The site on the endoribonuclease YbeY from Campylobacter fetus subsp. fetus poses a problem of mixed chemistry. Acidic and hydrophobic side chains lie close together across its strands, loops and a neighbouring helix, and a binder has to accommodate both. All structures and binding effects described here come from computation, and none has been measured.

Target sequence: MIICNDSYPSVLDKIADMLTKAEVELVFVSNEEMREINRDKRGMDKTTDVLSFPLTYVPHFPIGSIVINTDLASSKALELGHSTDDEIALLFTHGLLHILGFDHENDDGEMRRKEISIMEHMGLPKSLIVRNGC

Starting minibinder, 87 residues: SEFEKYLDVTPRKTDGDPELFVTISEIPLKLLIEALEELVKEGRKNGIKYIRILAASRKIAKEVVKFLEKNGLKFYEDLNTVLIELQ

Folding the sequences together gives this model.
């Protein structure tokens, strides 16, 4: 279940239901707000497109949180020719897989294959899969 | 009360524990403090074990945390979500 104080693409509920029964917090932020969060939580005074924060188990509380930079999501969606909602779906999937313990830097492509499988299963654009610099 | 239009309060039970699930929209700081005082007071009166707050912004979540620290309440927090343990 997604805990969010904003409206969000309904496909995110489907993605979350495929992956977990637990609650996950979702927060949409501006580019400047992302910089502040990254500074406060990681000591890094810079922005990024998505952050995820796994949490130690607490009863009645989310297993983690996903922060999505909607300014960068909009810019990347325009660059690649898909909707901002499509970009948000990829960033959410990426963040949720990290919360669930996937680590694309130390796996044999497992996280990447999982992301592709989810994007294809949801019928999302192939431009989400073909990304430079990743 | 004037703060009530900024709150959505839903009583629920999770694993048998009585909980208030509270969404707080953008609210003036003075009204936020009044709302938090009333939520804690009513939660204690009604035997509520947890108050879960989903704040509209990180600014509001930080103000909630400041209130809880000042009042010595036990809580857990992550971004815009705060869990207050009353019992």
């Amino acid at each position: 279940m997604i805990i969010c104080n904003d409206s969000y693409p309904s496909v995110l509920d489907k993605i979350a239901d495929m992956l977990t029964k637990a609650e996950v917090e979702l927060v949409f932020v501006s580019n400047e707000e992302m910089r502040e969060i990254n500074r406060d939580k990681r000591g890094m005074d810079k922005t990024t497109d998505v952050l995820s924060f796994p949490l130690t188990y607490v009863p009645h509380f989310p297993i983690g949180s996903i922060v999505i930079n909607t300014d960068l999501a909009s810019s990347k969606a325009l660059e690649l020719g898909h909707s901002t909602d499509d970009e948000i779906a990829l960033l959410f999937t990426h963040g949720l897989l990290h919360i669930l313990g996937f680590d694309h830097e130390n796996d044999d492509g497992e996280m990447r294959r999982k992301e592709i499988s989810i994007m294809e299963h949801m019928g999302l654009p192939k431009s989400l899969i073909v990304r430079n610099g990743c | 009360s004037e703060f009530e239009k900024y709150l959505d309060v839903t009583p629920r039970k999770t694993d048998g524990d009585p909980e208030l699930f509270v969404t707080i929209s953008e609210i003036p700081l003075k009204l936020l403090i009044e709302a938090l005082e009333e939520l804690v007071k009513e939660g204690r009166k009604n035997g509520i074990k947890y108050i879960r707050i989903l704040a509209a912004s990180r600014k509001i979540a930080k103000e909630v945390v400041k209130f809880l620290e000042k009042n010595g309440l036990k809580f857990y927090e992550d971004l815009n979500t705060v869990l207050i343990e009353l019992q």

Each trial makes one swap in the binder and is compared with the parent, the best design up to that point.

## Trial 1: D78S

Binder Asp78 sits in a loop, where it touches target Leu55 and Phe61, hydrogen-bonds to Ser65 and lies close to Glu25. Swapping it for serine is expected to enhance affinity greatly, and D78S is carried forward.

Ser78 keeps the Phe61 contact and hydrogen-bonds to Glu25, so the likely benefit is that repulsion between two carboxylates gives way to attraction. Next door, binder Leu79 gains a backbone hydrogen bond to Glu25 and a contact with target Phe53.

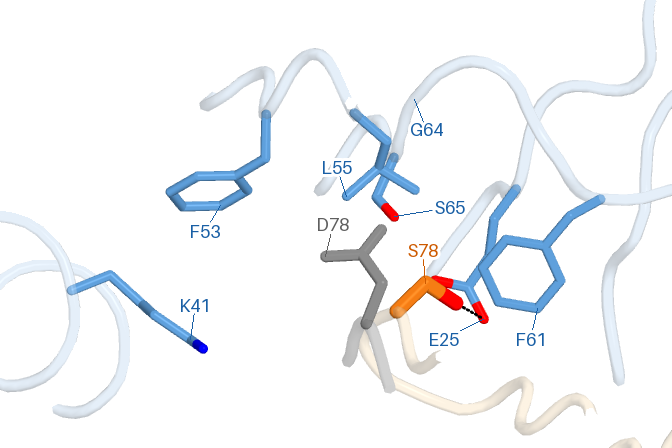
D78S, with the old side chain in gray, the new one in orange, and target residues including Glu25, Phe61 and Ser65 in blue. Dashes in these pictures mark polar contacts in a single prediction; a bond that most other predictions lack is treated as absent in the text.

## Trial 2: L79I

In the same loop, binder Leu79 rests against target Val27, Phe53 and Ser65 while its backbone bonds to Glu25. Isoleucine here is expected to enhance affinity, so L79I joins the parent.

Ile79 trades Ser65 for target Val67 and keeps the other contacts, and binder Tyr76 now reaches target Phe61. The β-branched side chain may fit this hydrophobic patch more closely.

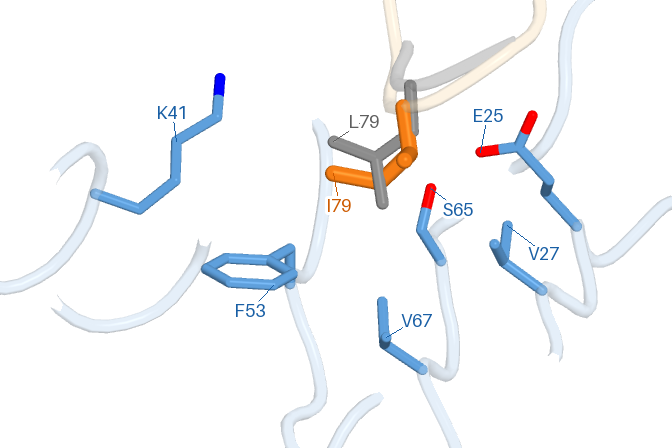
L79I beside target Val27, Phe53, Ser65 and Val67.

## Trial 3: N80G

Binder Asn80, a loop residue that touches target Val27 and bonds to Glu25 through its backbone, becomes glycine. A large reduction in affinity is expected, and the parent stands.

The backbone bond survives, but the Val27 contact goes, as does the bond from binder Ala56 to target Asn5. Lost packing and a more flexible loop probably both contribute.

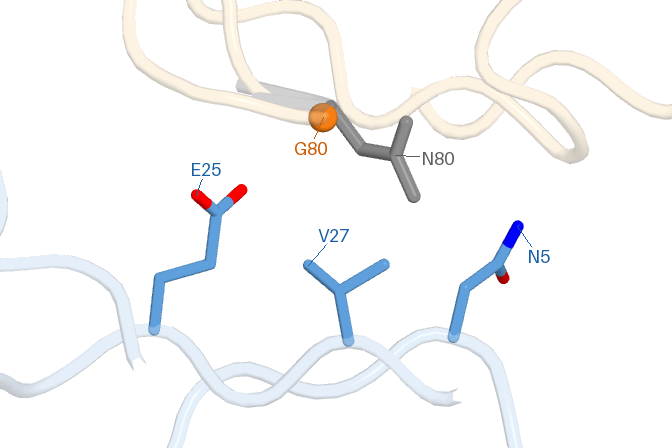
N80G with target Asn5, Glu25 and Val27.

## Trial 4: A56L

Leucine replaces binder Ala56, a loop residue whose backbone hydrogen-bonds to target Asn5. The swap is expected to reduce affinity and is not kept.

Leu56 makes the same bond and adds nothing, while binder Asp15 loses touch with target His60. The extra bulk may shift the binder, though the contacts give no clear cause.

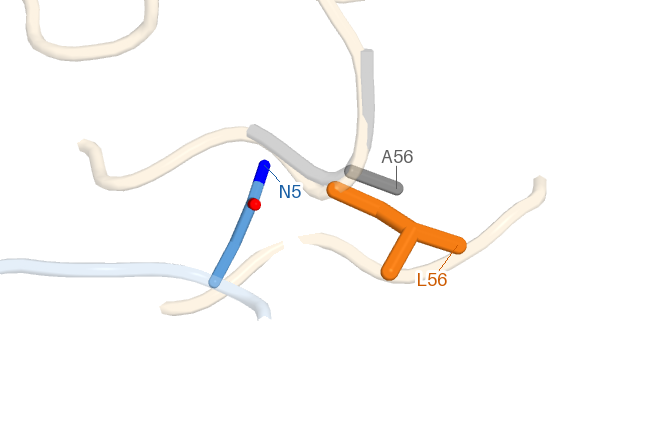
A56L next to target Asn5.

## Trial 5: R52Q

On strand 3, binder Arg52 forms a salt bridge with target Glu23 and a hydrogen bond to the backbone of His60. With glutamine in its place, expected affinity is about the same, so Arg52 stays.

Gln52 only grazes the target, but binder Arg12 picks up the salt bridge to Glu23. That substitute pairing may offset the loss.

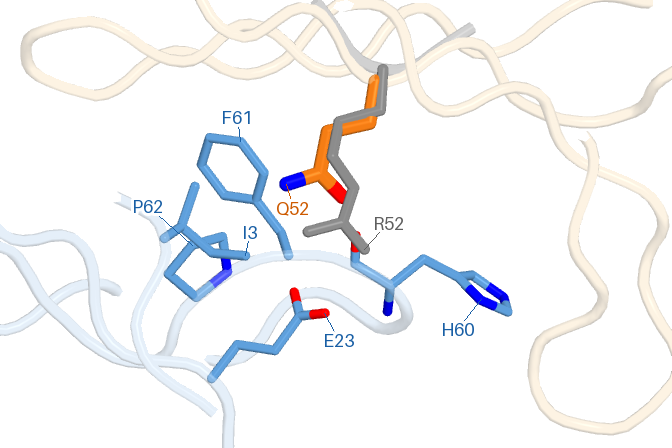
R52Q near target Glu23, His60, Phe61 and Pro62.

## Trial 6: S78N

Binder Ser78, which hydrogen-bonds to target Glu25 and touches Phe61, becomes asparagine. Affinity is expected to be reduced, and serine is retained.

Asn78 still meets Phe61 but bonds to target Ser65 instead of Glu25. This suggests that being uncharged is not enough here, and that serine's bond to Glu25 has value of its own.

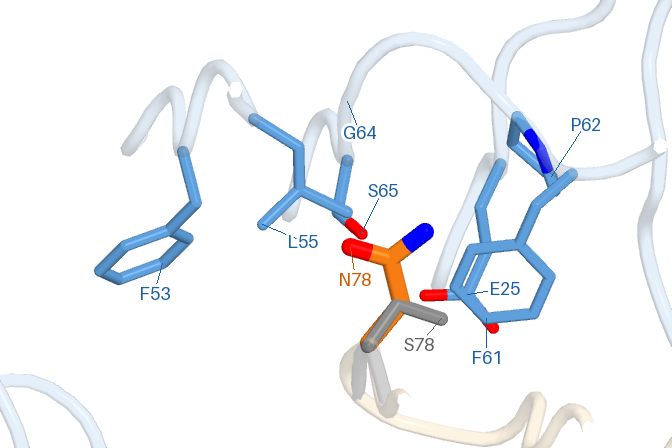
S78N among target Glu25, Phe61 and Ser65.

## Trial 7: R12N

In the parent, binder Arg12 on strand 1 only brushes target Glu23. Changing it to asparagine is expected to leave affinity essentially unchanged, and the swap is set aside.

Asn12 has no lasting target contact. With binder Arg52 already paired to Glu23, a second arginine appears dispensable.

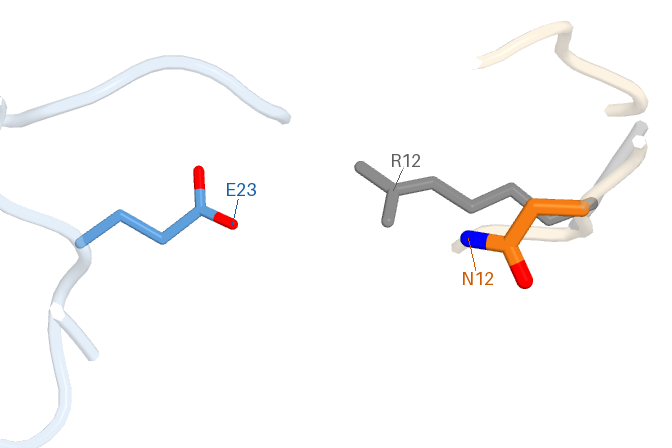
R12N and target Glu23.

## Trial 8: A55L

Binder Ala55, on strand 3, makes a backbone hydrogen bond to target Asn5. Leucine at this position is expected to reduce affinity, so alanine remains.

Its own backbone bond persists, but that of binder Ala56 to Asn5 is lost. Binder Arg58 also loses its salt bridge with target Asp40 and ends up near the like-charged Lys41. The larger side chain seems to disturb its neighbours without earning a new contact.

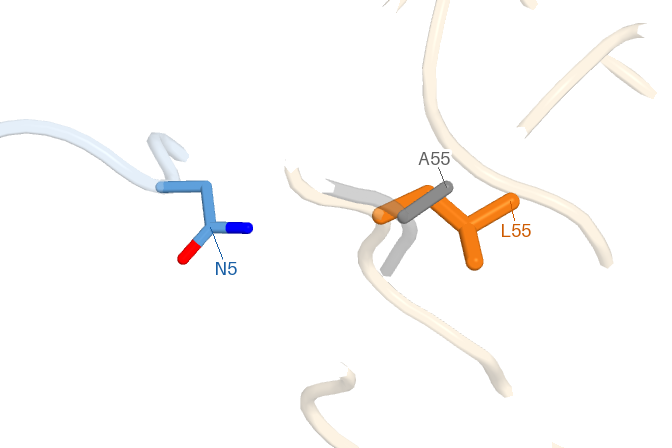
A55L alongside target Asn5.

## Trial 9: K13D

This swap reverses the charge of binder Lys13, a strand 1 residue with no persistent target contact. No appreciable change in affinity is expected, and the parent keeps lysine.

Asp13 does not engage the target either, which probably explains why its charge matters so little.

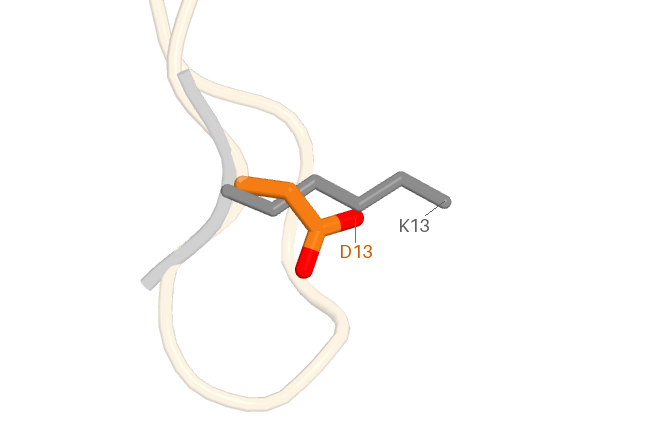
K13D, with no target residue close enough to draw.

## Trial 10: L83F

Binder Leu83 on strand 5 lies against target Phe61. Replacing it with phenylalanine is expected to reduce affinity sharply, and Leu83 is kept.

Phe83 still touches Phe61, but target His60 loses its hydrogen bond with binder Asp17 and its contact with Tyr50, gaining a bond with Asp15 instead. Binder Ala56 also lets go of target Asn5. The ring may be too bulky to let the His60 loop settle as before.

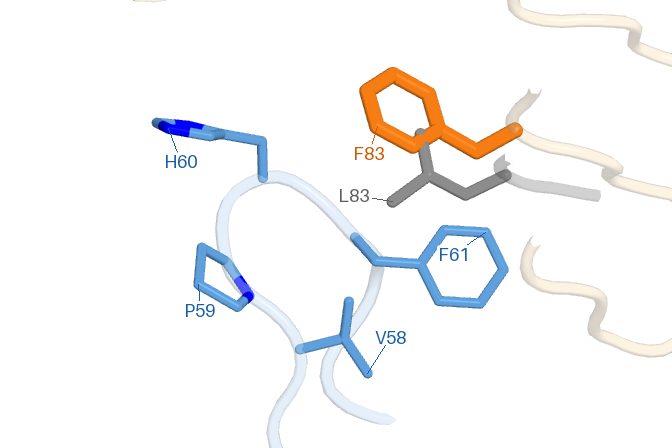
L83F facing target Val58, Pro59, His60 and Phe61.

## Trial 11: L29N

Binder Leu29, in helix 2, makes no regular contact with the target and is swapped for asparagine. Expected affinity holds roughly level, leaving the parent as it is.

Asn29 likewise stays clear of the target, the likely reason for the flat result. Any effect on the binder's own stability is a separate question.

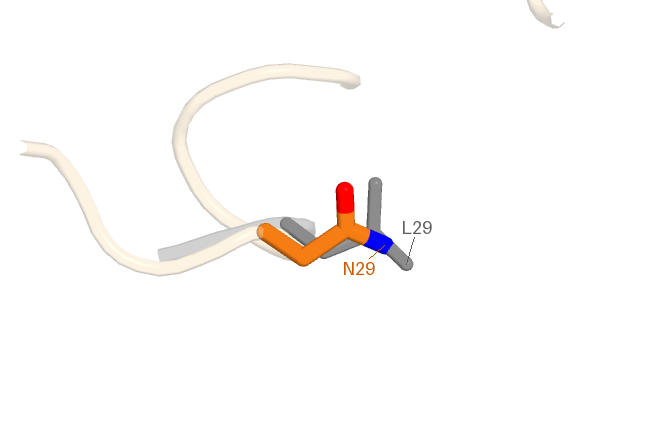
L29N, with no target residue within drawing distance.

## Trial 12: N80R

Arginine takes the place of binder Asn80, which contacts target Val27 and, through its backbone, Glu25. Affinity is expected to stay about the same, and the swap is not adopted.

Arg80 keeps both contacts and adds a salt bridge with target Asp6 and a hydrogen bond to the backbone of Phe28. The cost of ordering and desolvating a long charged side chain may cancel these gains.

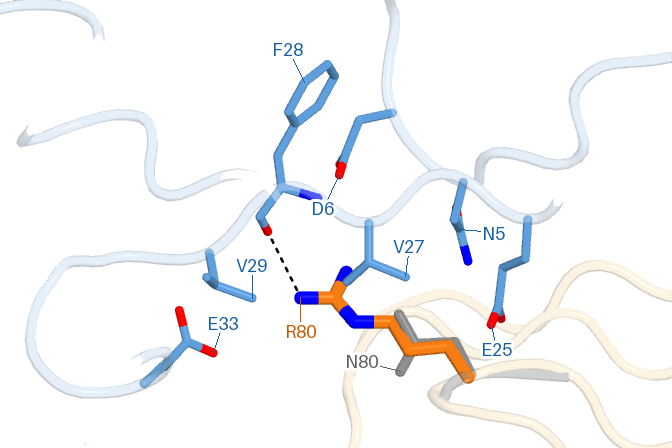
N80R with target Asp6, Glu25, Val27 and Phe28.

## Trial 13: S78D

Binder Ser78, bonded to target Glu25 and touching Phe61, returns to aspartate, now with Ile79 beside it. This is expected to reduce affinity greatly, so serine stays.

Asp78 recovers its contacts with target Leu55 and Ser65 but again puts a negative charge next to Glu25. Repulsion would explain why it fares worse than the similarly sized asparagine.

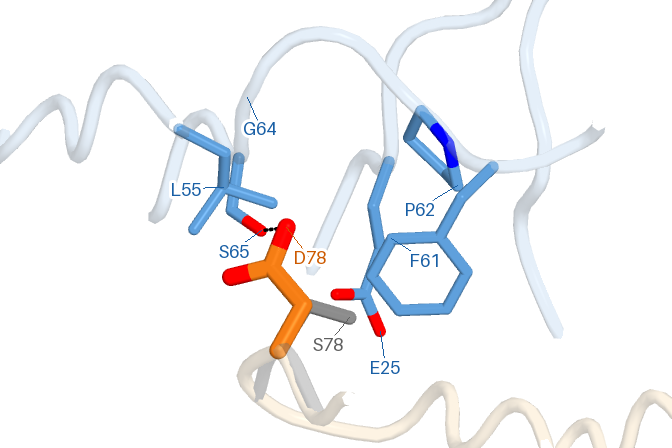
S78D near target Glu25, Leu55, Phe61 and Ser65.

## Trial 14: S78R

Binder Ser78, with the same contacts to target Glu25 and Phe61, is swapped for arginine. The expected result is reduced affinity, and the parent is unchanged.

Despite its positive charge, Arg78 forms no salt bridge with Glu25. It lies along target Leu55 and Phe61 and bonds to the backbones of Thr56 and Pro62, while binder Asp17 loses its bond to target His60. Arginine is probably too long to take over serine's role.

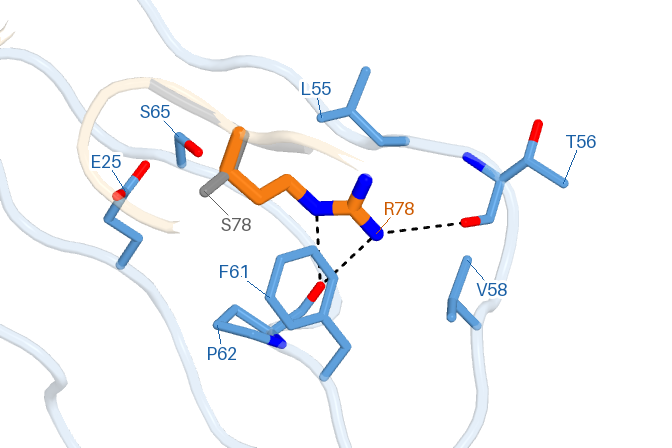
S78R among target Glu25, Leu55, Thr56, Phe61 and Pro62.

## Trial 15: E19I

Binder Glu19 on strand 2 makes only glancing contact with target His60 in the parent. Isoleucine is expected to enhance affinity by a wide margin, and E19I is carried forward.

Ile19 packs against His60, while binder Asp15 loses its contact with that residue. A nonpolar surface probably suits the ring better than a poorly paired carboxylate, and isoleucine's preference for strands may also help.

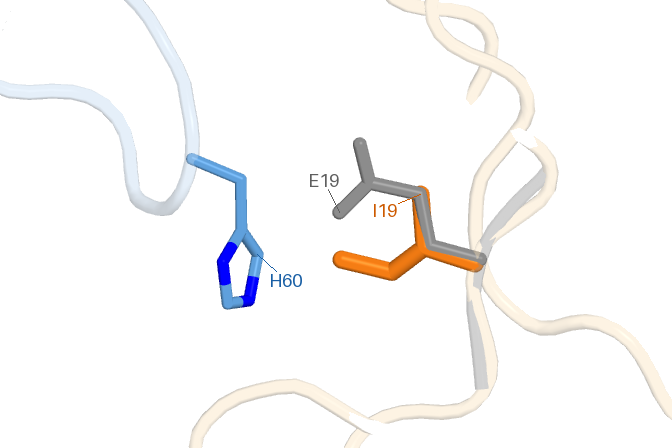
E19I beside target His60.

## Trial 16: N80R

In the parent carrying Ile19, binder Asn80 still touches target Val27 and bonds to Glu25 through its backbone. Swapping in arginine again makes little difference to expected affinity, so Asn80 remains.

The links to target Asp6 and Phe28 reappear. Asparagine and arginine both cover Val27 whereas glycine cannot, which suggests that this packing counts for more than the added polar bonds.

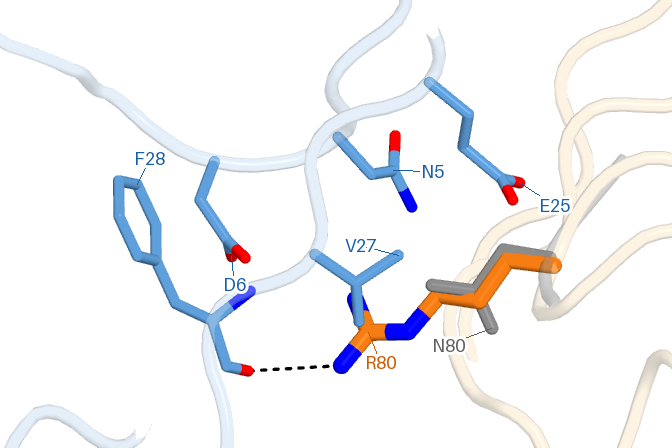
N80R near target Asn5, Asp6, Glu25, Val27 and Phe28.

## Trial 17: T81R

Binder Thr81 on strand 5 hydrogen-bonds to target Glu25 through both backbone and side chain, and touches Phe61. Arginine here is expected to reduce affinity severely, and threonine is retained.

Arg81 keeps the backbone bond and Phe61 and reaches target Ile3, but the side-chain bond to Glu25 disappears with no salt bridge to replace it. Binder Leu54 also loses contact with target Asn5. The missing hydroxyl and added bulk are the likely causes.

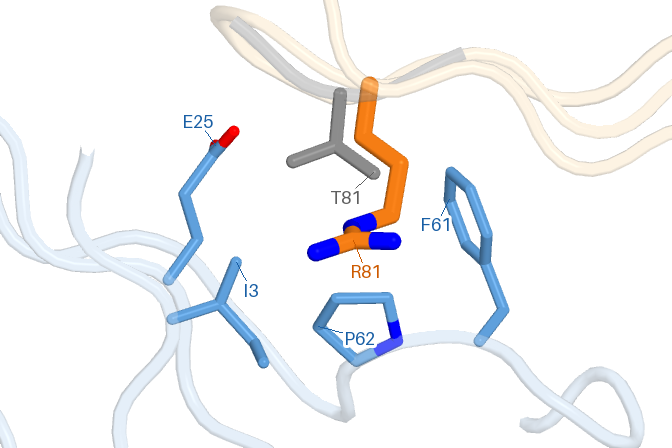
T81R with target Ile3, Glu25, Phe61 and Pro62.

## The best design

The best design of the series is that of trial 15, which combines D78S, L79I and E19I. Its expected affinity is far above that of the starting binder, and its interface is predicted with confidence.

Final sequence: SEFEKYLDVTPRKTDGDPILFVTISEIPLKLLIEALEELVKEGRKNGIKYIRILAASRKIAKEVVKFLEKNGLKFYESINTVLIELQ

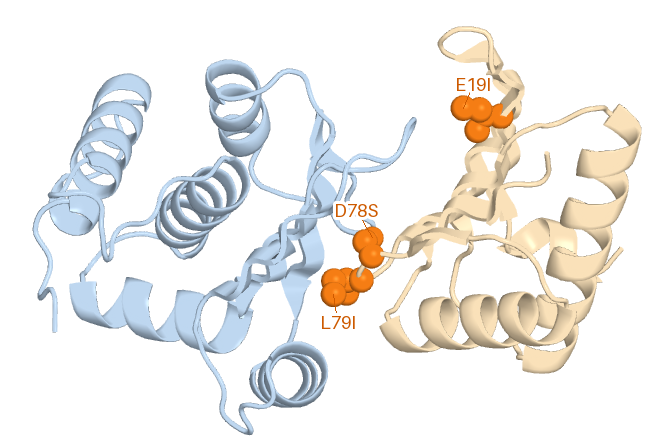
The whole final complex, with the target in pale blue, the binder in pale orange, and the side chains changed by E19I, D78S and L79I as orange spheres.

## What this target wants

The predictions favor an interface centred on binder residues 78 to 81. Target Glu25 is best served by short hydroxyl side chains, Ser78 and Thr81, together with backbone hydrogen bonds from residues 79 to 81. Ile79 suits the patch of target Val27, Phe53 and Val67, and position 80 appears to need a side chain that covers Val27.

At target His60 and Phe61, the models prefer moderately sized hydrophobic residues, binder Ile19 and Leu83, supported by Asp17, Tyr50 and Tyr76. Alanine is favored over leucine at binder positions 55 and 56, where the backbone meets target Asn5. Salt bridges complete the modelled interface: binder Arg52 pairs with target Glu23, although it can be replaced when Arg12 is present, and binder Arg58 and Lys62, neither of them varied, pair with target Asp40.

The predictions weigh most heavily against aspartate at binder position 78, glycine at 80, arginine at 81 and phenylalanine at 83. They give no reward for adding arginine near the target's acidic residues, where fit seems to matter more than opposite charge alone.